The starting design was an antibody Fv seated on the helices and a neighboring loop of the sulfurtransferase TusA, from the Terrabacteria group. All structures and binding effects here were computed, not measured.

Target: MNTLDARGLSCPEPVVMLRKAMASQEPAYQIVVDNPTSRENVTRYAEHQGYQVACVEHGGEYTLSITK

Starting design: VH: QVQLVQSGAEVKKPGASVKVSCKASGYTFTYYSISWVRQAPGQGLEWMGWIDPSVGETSYNQKLQGRVTMTTDTSTSTAYMELRSLRSDDTAVYYCARELGPGDYLFAYWGQGTLVTVSS VL: DIVMTQSPDSLAVSLGERATINCKSSQSLQIYDFLPDLLTWYQQKPGQPPKLLIYWASTRASGVPDRFSGSGSGTDFTLTISSLQAEDVAVYYCQSSKGDVFTFGQGTKLEIK

In silico complex, binder last:
Amino acid sequence: MNTLDARGLSCPEPVVMLRKAMASQEPAYQIVVDNPTSRENVTRYAEHQGYQVACVEHGGEYTLSITK
Amino acid sequence: QVQLVQSGAEVKKPGASVKVSCKASGYTFTYYSISWVRQAPGQGLEWMGWIDPSVGETSYNQKLQGRVTMTTDTSTSTAYMELRSLRSDDTAVYYCARELGPGDYLFAYWGQGTLVTVSS
Amino acid sequence: DIVMTQSPDSLAVSLGERATINCKSSQSLQIYDFLPDLLTWYQQKPGQPPKLLIYWASTRASGVPDRFSGSGSGTDFTLTISSLQAEDVAVYYCQSSKGDVFTFGQGTKLEIK
Repeated sequence: MNTLDARGLSCPEPVVMLRKAMASQEPAYQIVVDNPTSRENVTRYAEHQGYQVACVEHGGEYTLSITK
Repeated sequence: QVQLVQSGAEVKKPGASVKVSCKASGYTFTYYSISWVRQAPGQGLEWMGWIDPSVGETSYNQKLQGRVTMTTDTSTSTAYMELRSLRSDDTAVYYCARELGPGDYLFAYWGQGTLVTVSS
Repeated sequence: DIVMTQSPDSLAVSLGERATINCKSSQSLQIYDFLPDLLTWYQQKPGQPPKLLIYWASTRASGVPDRFSGSGSGTDFTLTISSLQAEDVAVYYCQSSKGDVFTFGQGTKLEIK
């Protein structure tokens, strides 16, 4: 289970983190962000790369599950 | 091919407003943010802000906060930048730019630029 | 805001020689040590919009010749042209994109000596 922690980061930093991790070409990733801008940017990037994204909000934090 | 085509040059008086358009083609408009960058004659580049057309979210350079509004019309794939309360030092070429990949804010594709001249 | 300072303001270099342009940021452009630094280089020729040249400090954009390279980390970055060509005459800008701040340096004008 590969969970990235992007809390405290703002654009474009969460996407940079996800792109770096995706060099591993895993079928699934999980990333936590703490603002709507990062949630949207990560979602758009992951979907553009052919992944599906599910989001769970908890206390102002967003956990994005990114799967093929 | 990704293209960004901007509206034509404008001449304005101090205190007026200007609205520059940027029509995008060759890609899915809502996947990519658009930034606006200006360049005064003989000077460097200044980032003005970005807009995410998927949700209408914006972020502005705080030096311009209160005078700039960015909008989009997704039905025409067009981004707009409006600058109010113009001053002579707002004379510049205004560019729109699209990011390289969704959410990366690397300005890879640029419009041709729109000259805005502010003179009394 | 992060201030980006380039040096020199201008330089003249003979064809086929090495050109070096420096960029210094007022704050570190590092996110974490396992992530790339958020420093971008643009090339702008007269009458043209800027062209993305190098991003993440050292990654060449598509179509950029391999004579262009970026290096450095933290607050000190360098753009190098290993063998200057006539078409490389331009103004070069560095840019920070850390922390939702997209500040450009003042530019460095490169000419043929």

Numbering runs sequentially along each chain. H: and L: mark the heavy and light chains, and unprefixed residues are the target's. The heavy chain surrounded Arg44 and reached Thr37, Asn41 and His48, while the light chain covered Leu9, Pro12, Val16 and Met17. Each variant was built on, and compared with, the best design so far, the template.

## Variant 1

We begin with H:S33N, H:D52K, L:F34L and L:D100E. H:Asp52 had formed a salt bridge with Arg44, H:Ser33 and L:Phe34 had grazed Arg44 and Lys20 respectively, and L:Asp100 had held Cys11. Introduced together, these were a large setback for predicted binding. No reliable pose emerged; lysine beside Arg44 may have turned attraction into repulsion.

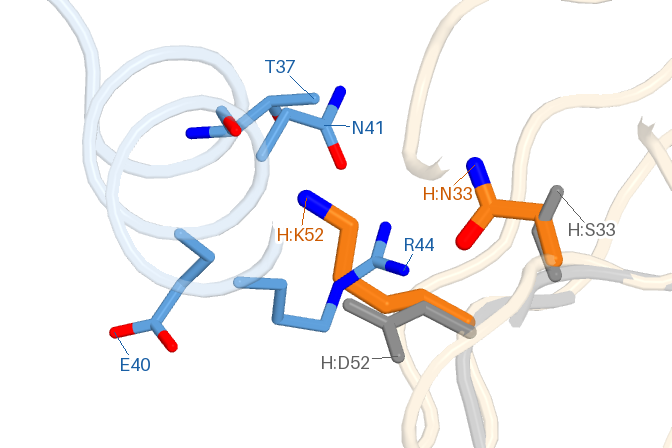
H:D52K and H:S33N overlaid on the template pose near Glu40 and Arg44, with old side chains gray, new ones orange and target residues blue. Throughout, dashed lines are the polar contacts of just the one model drawn; a bond that most other predictions lack is treated as absent in the text.

## Variant 2

Next came H:G103Y and L:I31H. The glycine had brushed Pro12, Val15, Asn41 and Arg44; the isoleucine had rested on Leu9, Glu13 and Val16. This form was predicted to grip less tightly. The pose changed, with tyrosine against Arg44, Tyr45 and His48 and histidine hydrogen-bonded to Glu47. Perhaps the original arrangement lacked room for tyrosine.

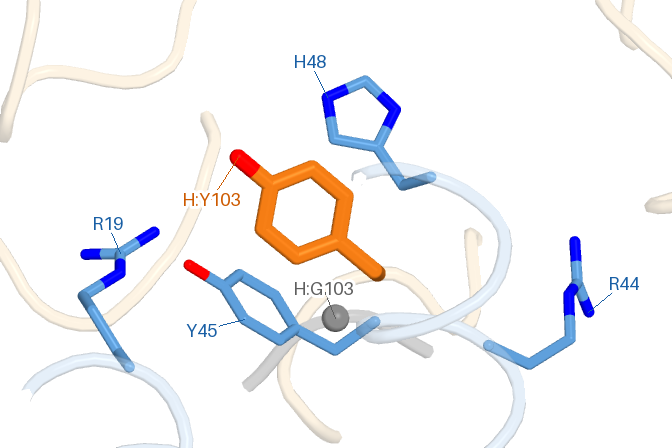
H:G103Y near Arg44, Tyr45 and His48, with the template laid onto the new pose.

## Variant 3

H:G103H and L:I31N replaced the same lightly touching glycine and packed isoleucine. In the model, they made the antibody bind far worse. Its placement was uncertain, though crowding and lost hydrophobic contact were plausible causes.

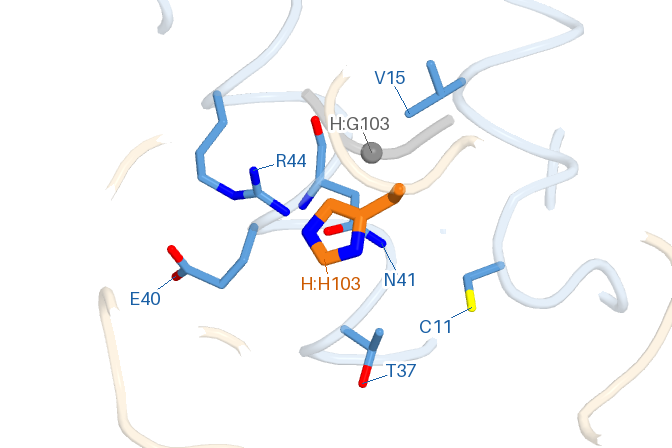
H:G103H overlaid on the template pose near Val15, Asn41 and Arg44.

## Variant 4

H:P102L removed a proline nestled against Arg44, Tyr45 and His48, while L:D100E lengthened the aspartate whose backbone bonded to Cys11. Were the binder to take on both, the expected result would be a large loss of binding. No dependable pose was found. Proline's compact ring may have shaped the loop.

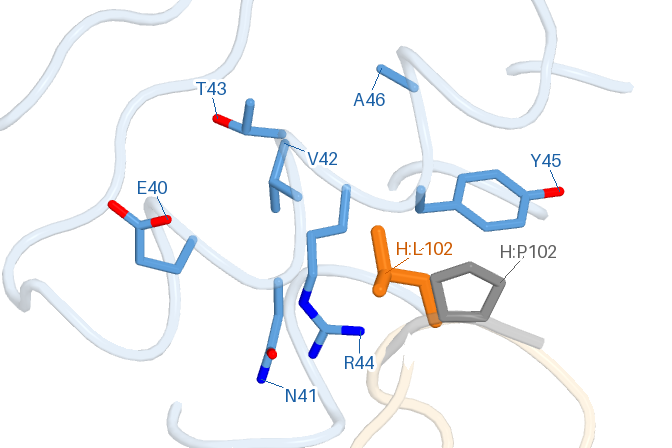
H:P102L overlaid on the template pose near Arg44 and Tyr45.

## Variant 5

H:Y32H replaced a hydrogen-bond partner of His48, and H:G103W the glycine beside Asn41. Engineered into the template, they greatly loosened predicted binding. The pose was unresolved, but a third bulky replacement suggested that H:Gly103 had little space around it.

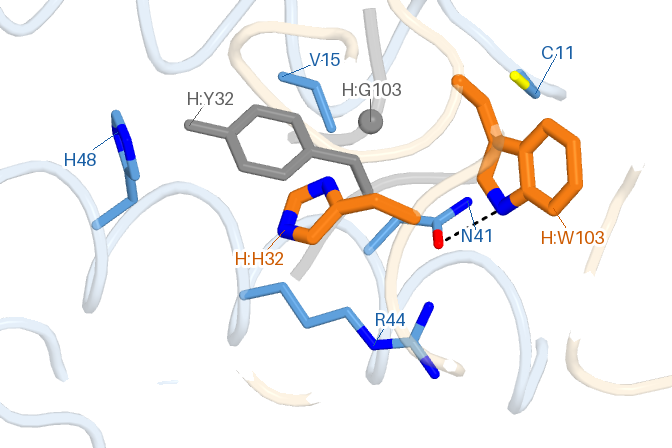
H:G103W and H:Y32H near Asn41, Arg44 and His48.

## Variant 6

Here we had H:Y31T, H:Y32F, H:E57D and L:S97T. The tyrosines had engaged Arg44 and His48 respectively, the glutamate had bonded to Thr37, and the serine had skimmed Cys11 and Pro12. My read of the prediction: probably a large loss in affinity. Without a trustworthy pose, I could only suspect the missing H:Tyr32 hydroxyl or the shorter reach toward Thr37.

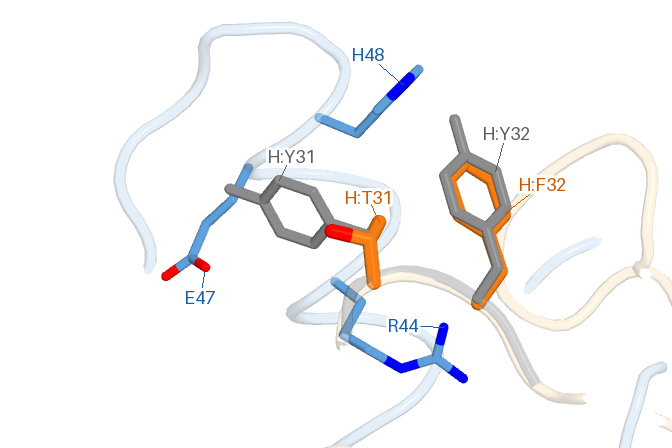
H:Y31T and H:Y32F overlaid on the template pose near Arg44 and His48.

## Variant 7

H:S54N changed a serine just touching Arg44, and H:G101E a glycine with no steady contact. The pair was an improvement for predicted binding and became the template. The glutamate lay against Arg19 and Tyr45 and hydrogen-bonded to His48, while the asparagine only brushed Glu40 and Arg44. That added reach may have outweighed losing H:Glu99's salt bridge to Arg44 and H:Glu57's packing on Thr37.

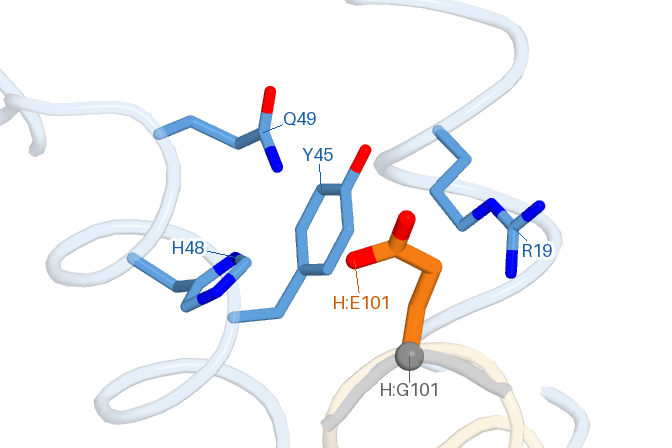
H:G101E near Arg19, Tyr45 and His48.

## Variant 8

H:Y31K, H:E101W, H:P102I and L:W56I came together. The three heavy-chain residues had covered Arg19, Arg44, Tyr45 and His48 between them; L:Trp56 had lain on Val16 and Arg19. This form was computed to grip far less tightly. It had no credible pose, and lysine near Arg44 was only one possible cause.

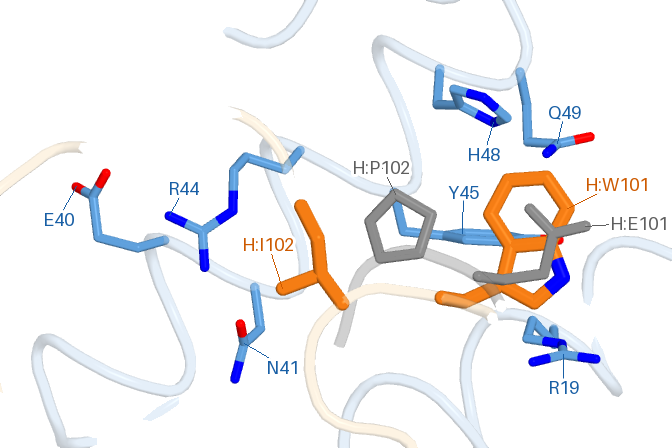
H:P102I and H:E101W overlaid on the template pose near Arg19, Tyr45 and His48.

## Variant 9

This variant combined H:Y32D, L:L35S, L:Y55H and L:S97T. H:Tyr32 had bonded to His48 and L:Leu35 had covered Met17 and Lys20; L:Tyr55 had grazed Arg19, and L:Ser97 Cys11 and Pro12. The mutations made the modelled antibody bind much worse. Aspartate made no steady contact, while serine and histidine merely brushed Lys20 and Arg19. Threonine packed on Pro12, apparently too little to offset losing the His48 bond and Met17 cover.

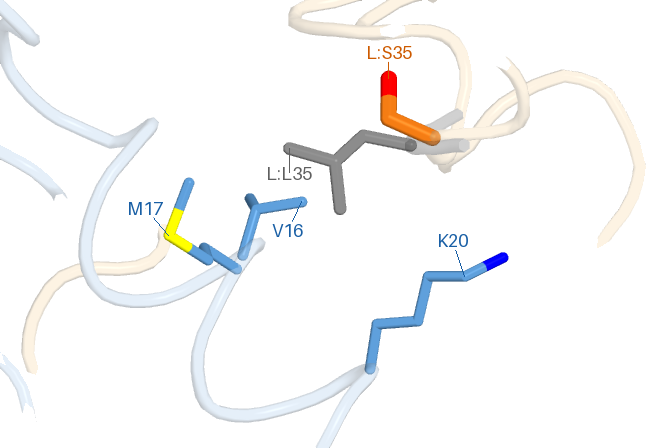
L:L35S near Val16, Met17 and Lys20.

## Variant 10

H:Y31V replaced the tyrosine lying on Arg44, and H:E101H the glutamate touching Arg19, Tyr45 and His48. Adopting both would be expected to cost a great deal of binding. No pose was convincing; removing an acid beside Arg19 may have contributed.

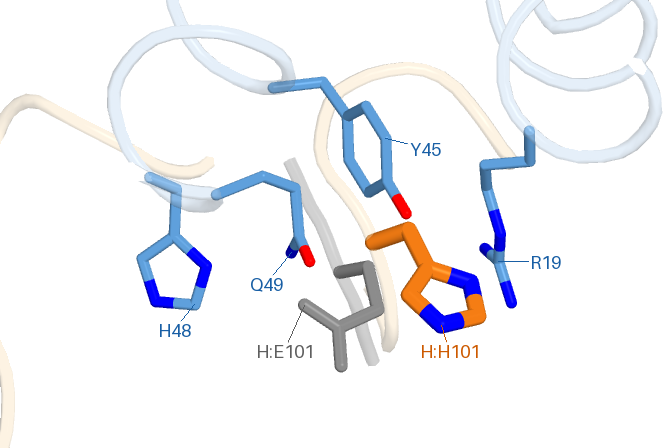
H:E101H overlaid on the template pose near Arg19, Tyr45 and His48.

## Variant 11

Then came H:E57L, H:P102R, L:L35I and L:Y55L. The proline had fitted against Arg44, Tyr45 and His48, and the leucine against Met17 and Lys20; glutamate and tyrosine had skimmed Thr37 and Arg19. In the template, these sharply loosened predicted binding. The pose was undetermined, but arginine seemed ill-suited to a snug spot beside Arg44.

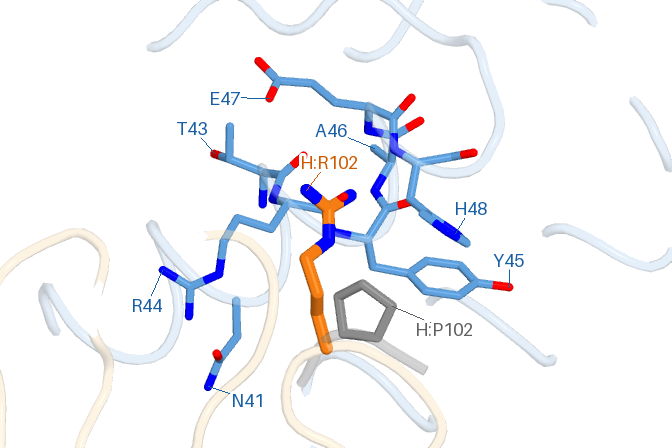
H:P102R overlaid on the template pose near Arg44, Tyr45 and His48.

## Variant 12

Consider H:S33D, H:D52N, H:L100D and L:S97T. H:Ser33 and H:Leu100 had lacked steady contacts, H:Asp52 had paired with Arg44, and L:Ser97 had grazed Cys11 and Pro12. My read of the model: probably a gain in affinity, and all four were carried forward.

H:Asp33 took over the Arg44 salt bridge, H:Asn52 hydrogen-bonded to both Glu40 and Arg44, and L:Thr97 packed on Pro12. H:Asp100 still had no steady partner. Relocating the charge plausibly kept Arg44 satisfied while giving Glu40 a neutral neighbor, although no mutation was tested alone.

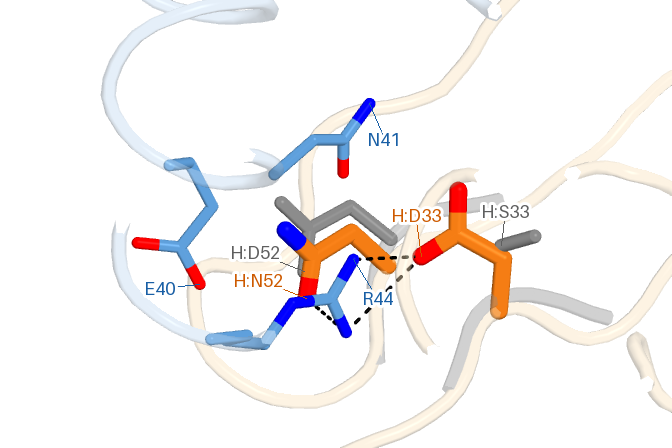
H:D52N and H:S33D near Glu40, Asn41 and Arg44.

## Variant 13

H:Y31R replaced the tyrosine on Arg44, and H:N52I the asparagine linking Glu40 and Arg44. Together they were a setback for computed binding. Arginine kept the backbone bond to Arg44 but leaned on His48. Isoleucine packed on Thr37 and Glu40, which likely could not replace asparagine's hydrogen bonds.

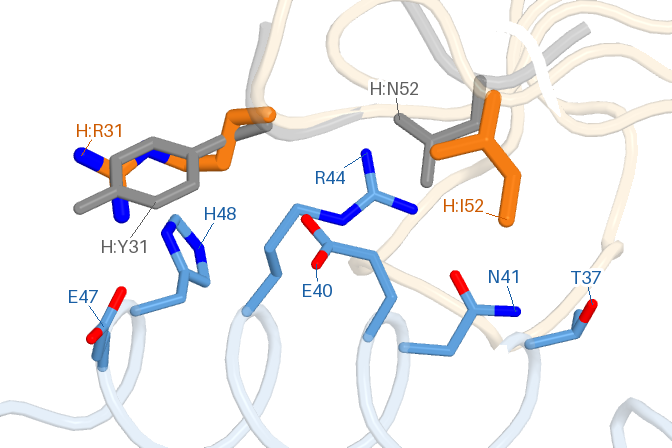
H:N52I and H:Y31R near Glu40, Arg44 and His48.

## Variant 14

H:N52D changed that same linking asparagine, and H:V55I enlarged a valine resting on Glu40. This form was predicted to grip far less tightly. Isoleucine still touched Glu40, and aspartate regained the Arg44 salt bridge but sat close to Glu40's negative charge. H:Tyr31 also left Arg44 for Glu47. Repulsion was a plausible cause, perhaps sharper with H:Asp33 now present.

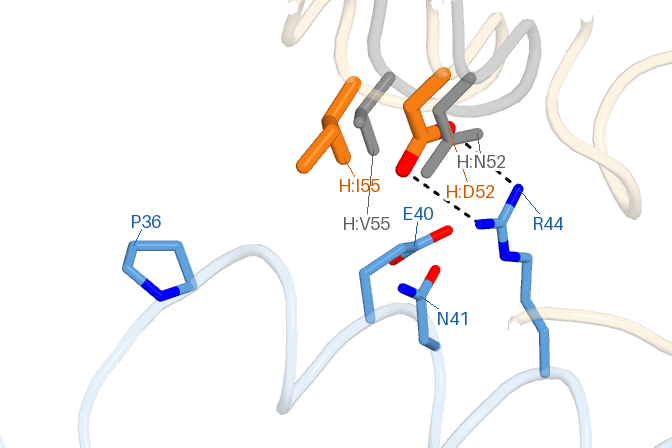
H:N52D and H:V55I near Glu40 and Arg44.

## Variant 15

L:L35S and L:L38N replaced two leucines, the first on Met17 and Lys20, the second on Pro12 and Glu13. By prediction, they made the antibody bind far worse. Serine scarcely reached Lys20, and asparagine hydrogen-bonded to Glu13. One polar bond apparently did not repay the lost hydrophobic packing.

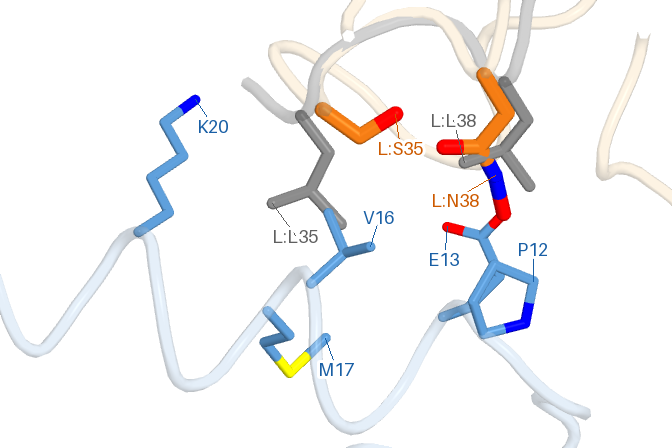
L:L38N and L:L35S near Pro12, Glu13, Met17 and Lys20.

## Variant 16

L:G99V and L:F102R altered two residues that had only brushed Cys11. Taking them on would bring a large predicted loss of binding. Valine made no steady contact, and arginine still grazed Cys11. Elsewhere, H:Trp50 lost Cys11, H:Tyr105 its Asn41 bond, and L:Ile31 Leu9. The local contacts explained little, so the damage may have been indirect.

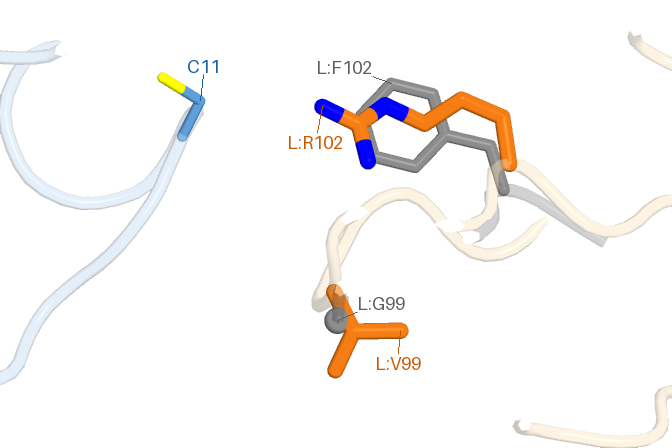
L:G99V and L:F102R near Cys11.

## What the predictions favored

The best design was variant 12, carrying H:S33D, H:D52N, H:S54N, H:L100D, H:G101E and L:S97T. Its predicted binding was far better than the start's, with a confidently modelled interface.

Final design: VH: QVQLVQSGAEVKKPGASVKVSCKASGYTFTYYDISWVRQAPGQGLEWMGWINPNVGETSYNQKLQGRVTMTTDTSTSTAYMELRSLRSDDTAVYYCAREDEPGDYLFAYWGQGTLVTVSS VL: DIVMTQSPDSLAVSLGERATINCKSSQSLQIYDFLPDLLTWYQQKPGQPPKLLIYWASTRASGVPDRFSGSGSGTDFTLTISSLQAEDVAVYYCQSTKGDVFTFGQGTKLEIK

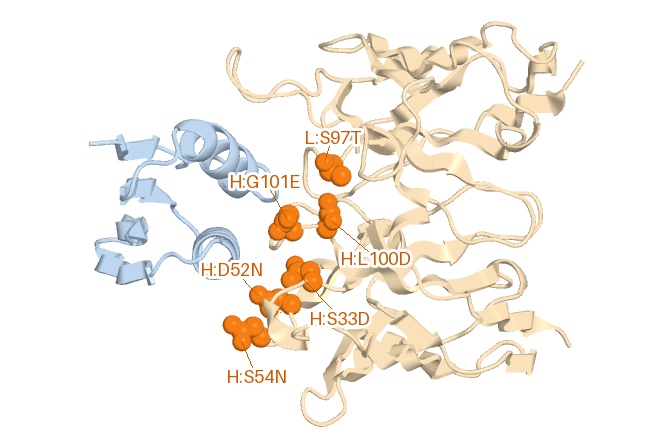
The final complex, with the target pale blue, the binder pale orange and changed side chains as orange spheres.

Because mutations came in groups, these lessons are inferences. Around Arg44, the predictions favored an acid at H:33, tyrosine at H:31 and a neutral amide at H:52, which joined H:Asn54 in bonding to Glu40. Nearby, they favored H:Tyr32 on His48, H:Glu101 and H:Pro102 against Tyr45, and tiny H:Gly103. H:Asp104 paired with Arg19, while H:Trp50 and H:Tyr105 covered Cys11.

Across Leu9, Pro12, Val16 and Met17, they favored hydrophobic cover from L:Ile31, L:Leu35, L:Leu38 and L:Trp56. They disfavored positive charge beside Arg44, an acid crowding Glu40, bulk at H:102 or H:103, and small polar replacements for the light chain's leucines.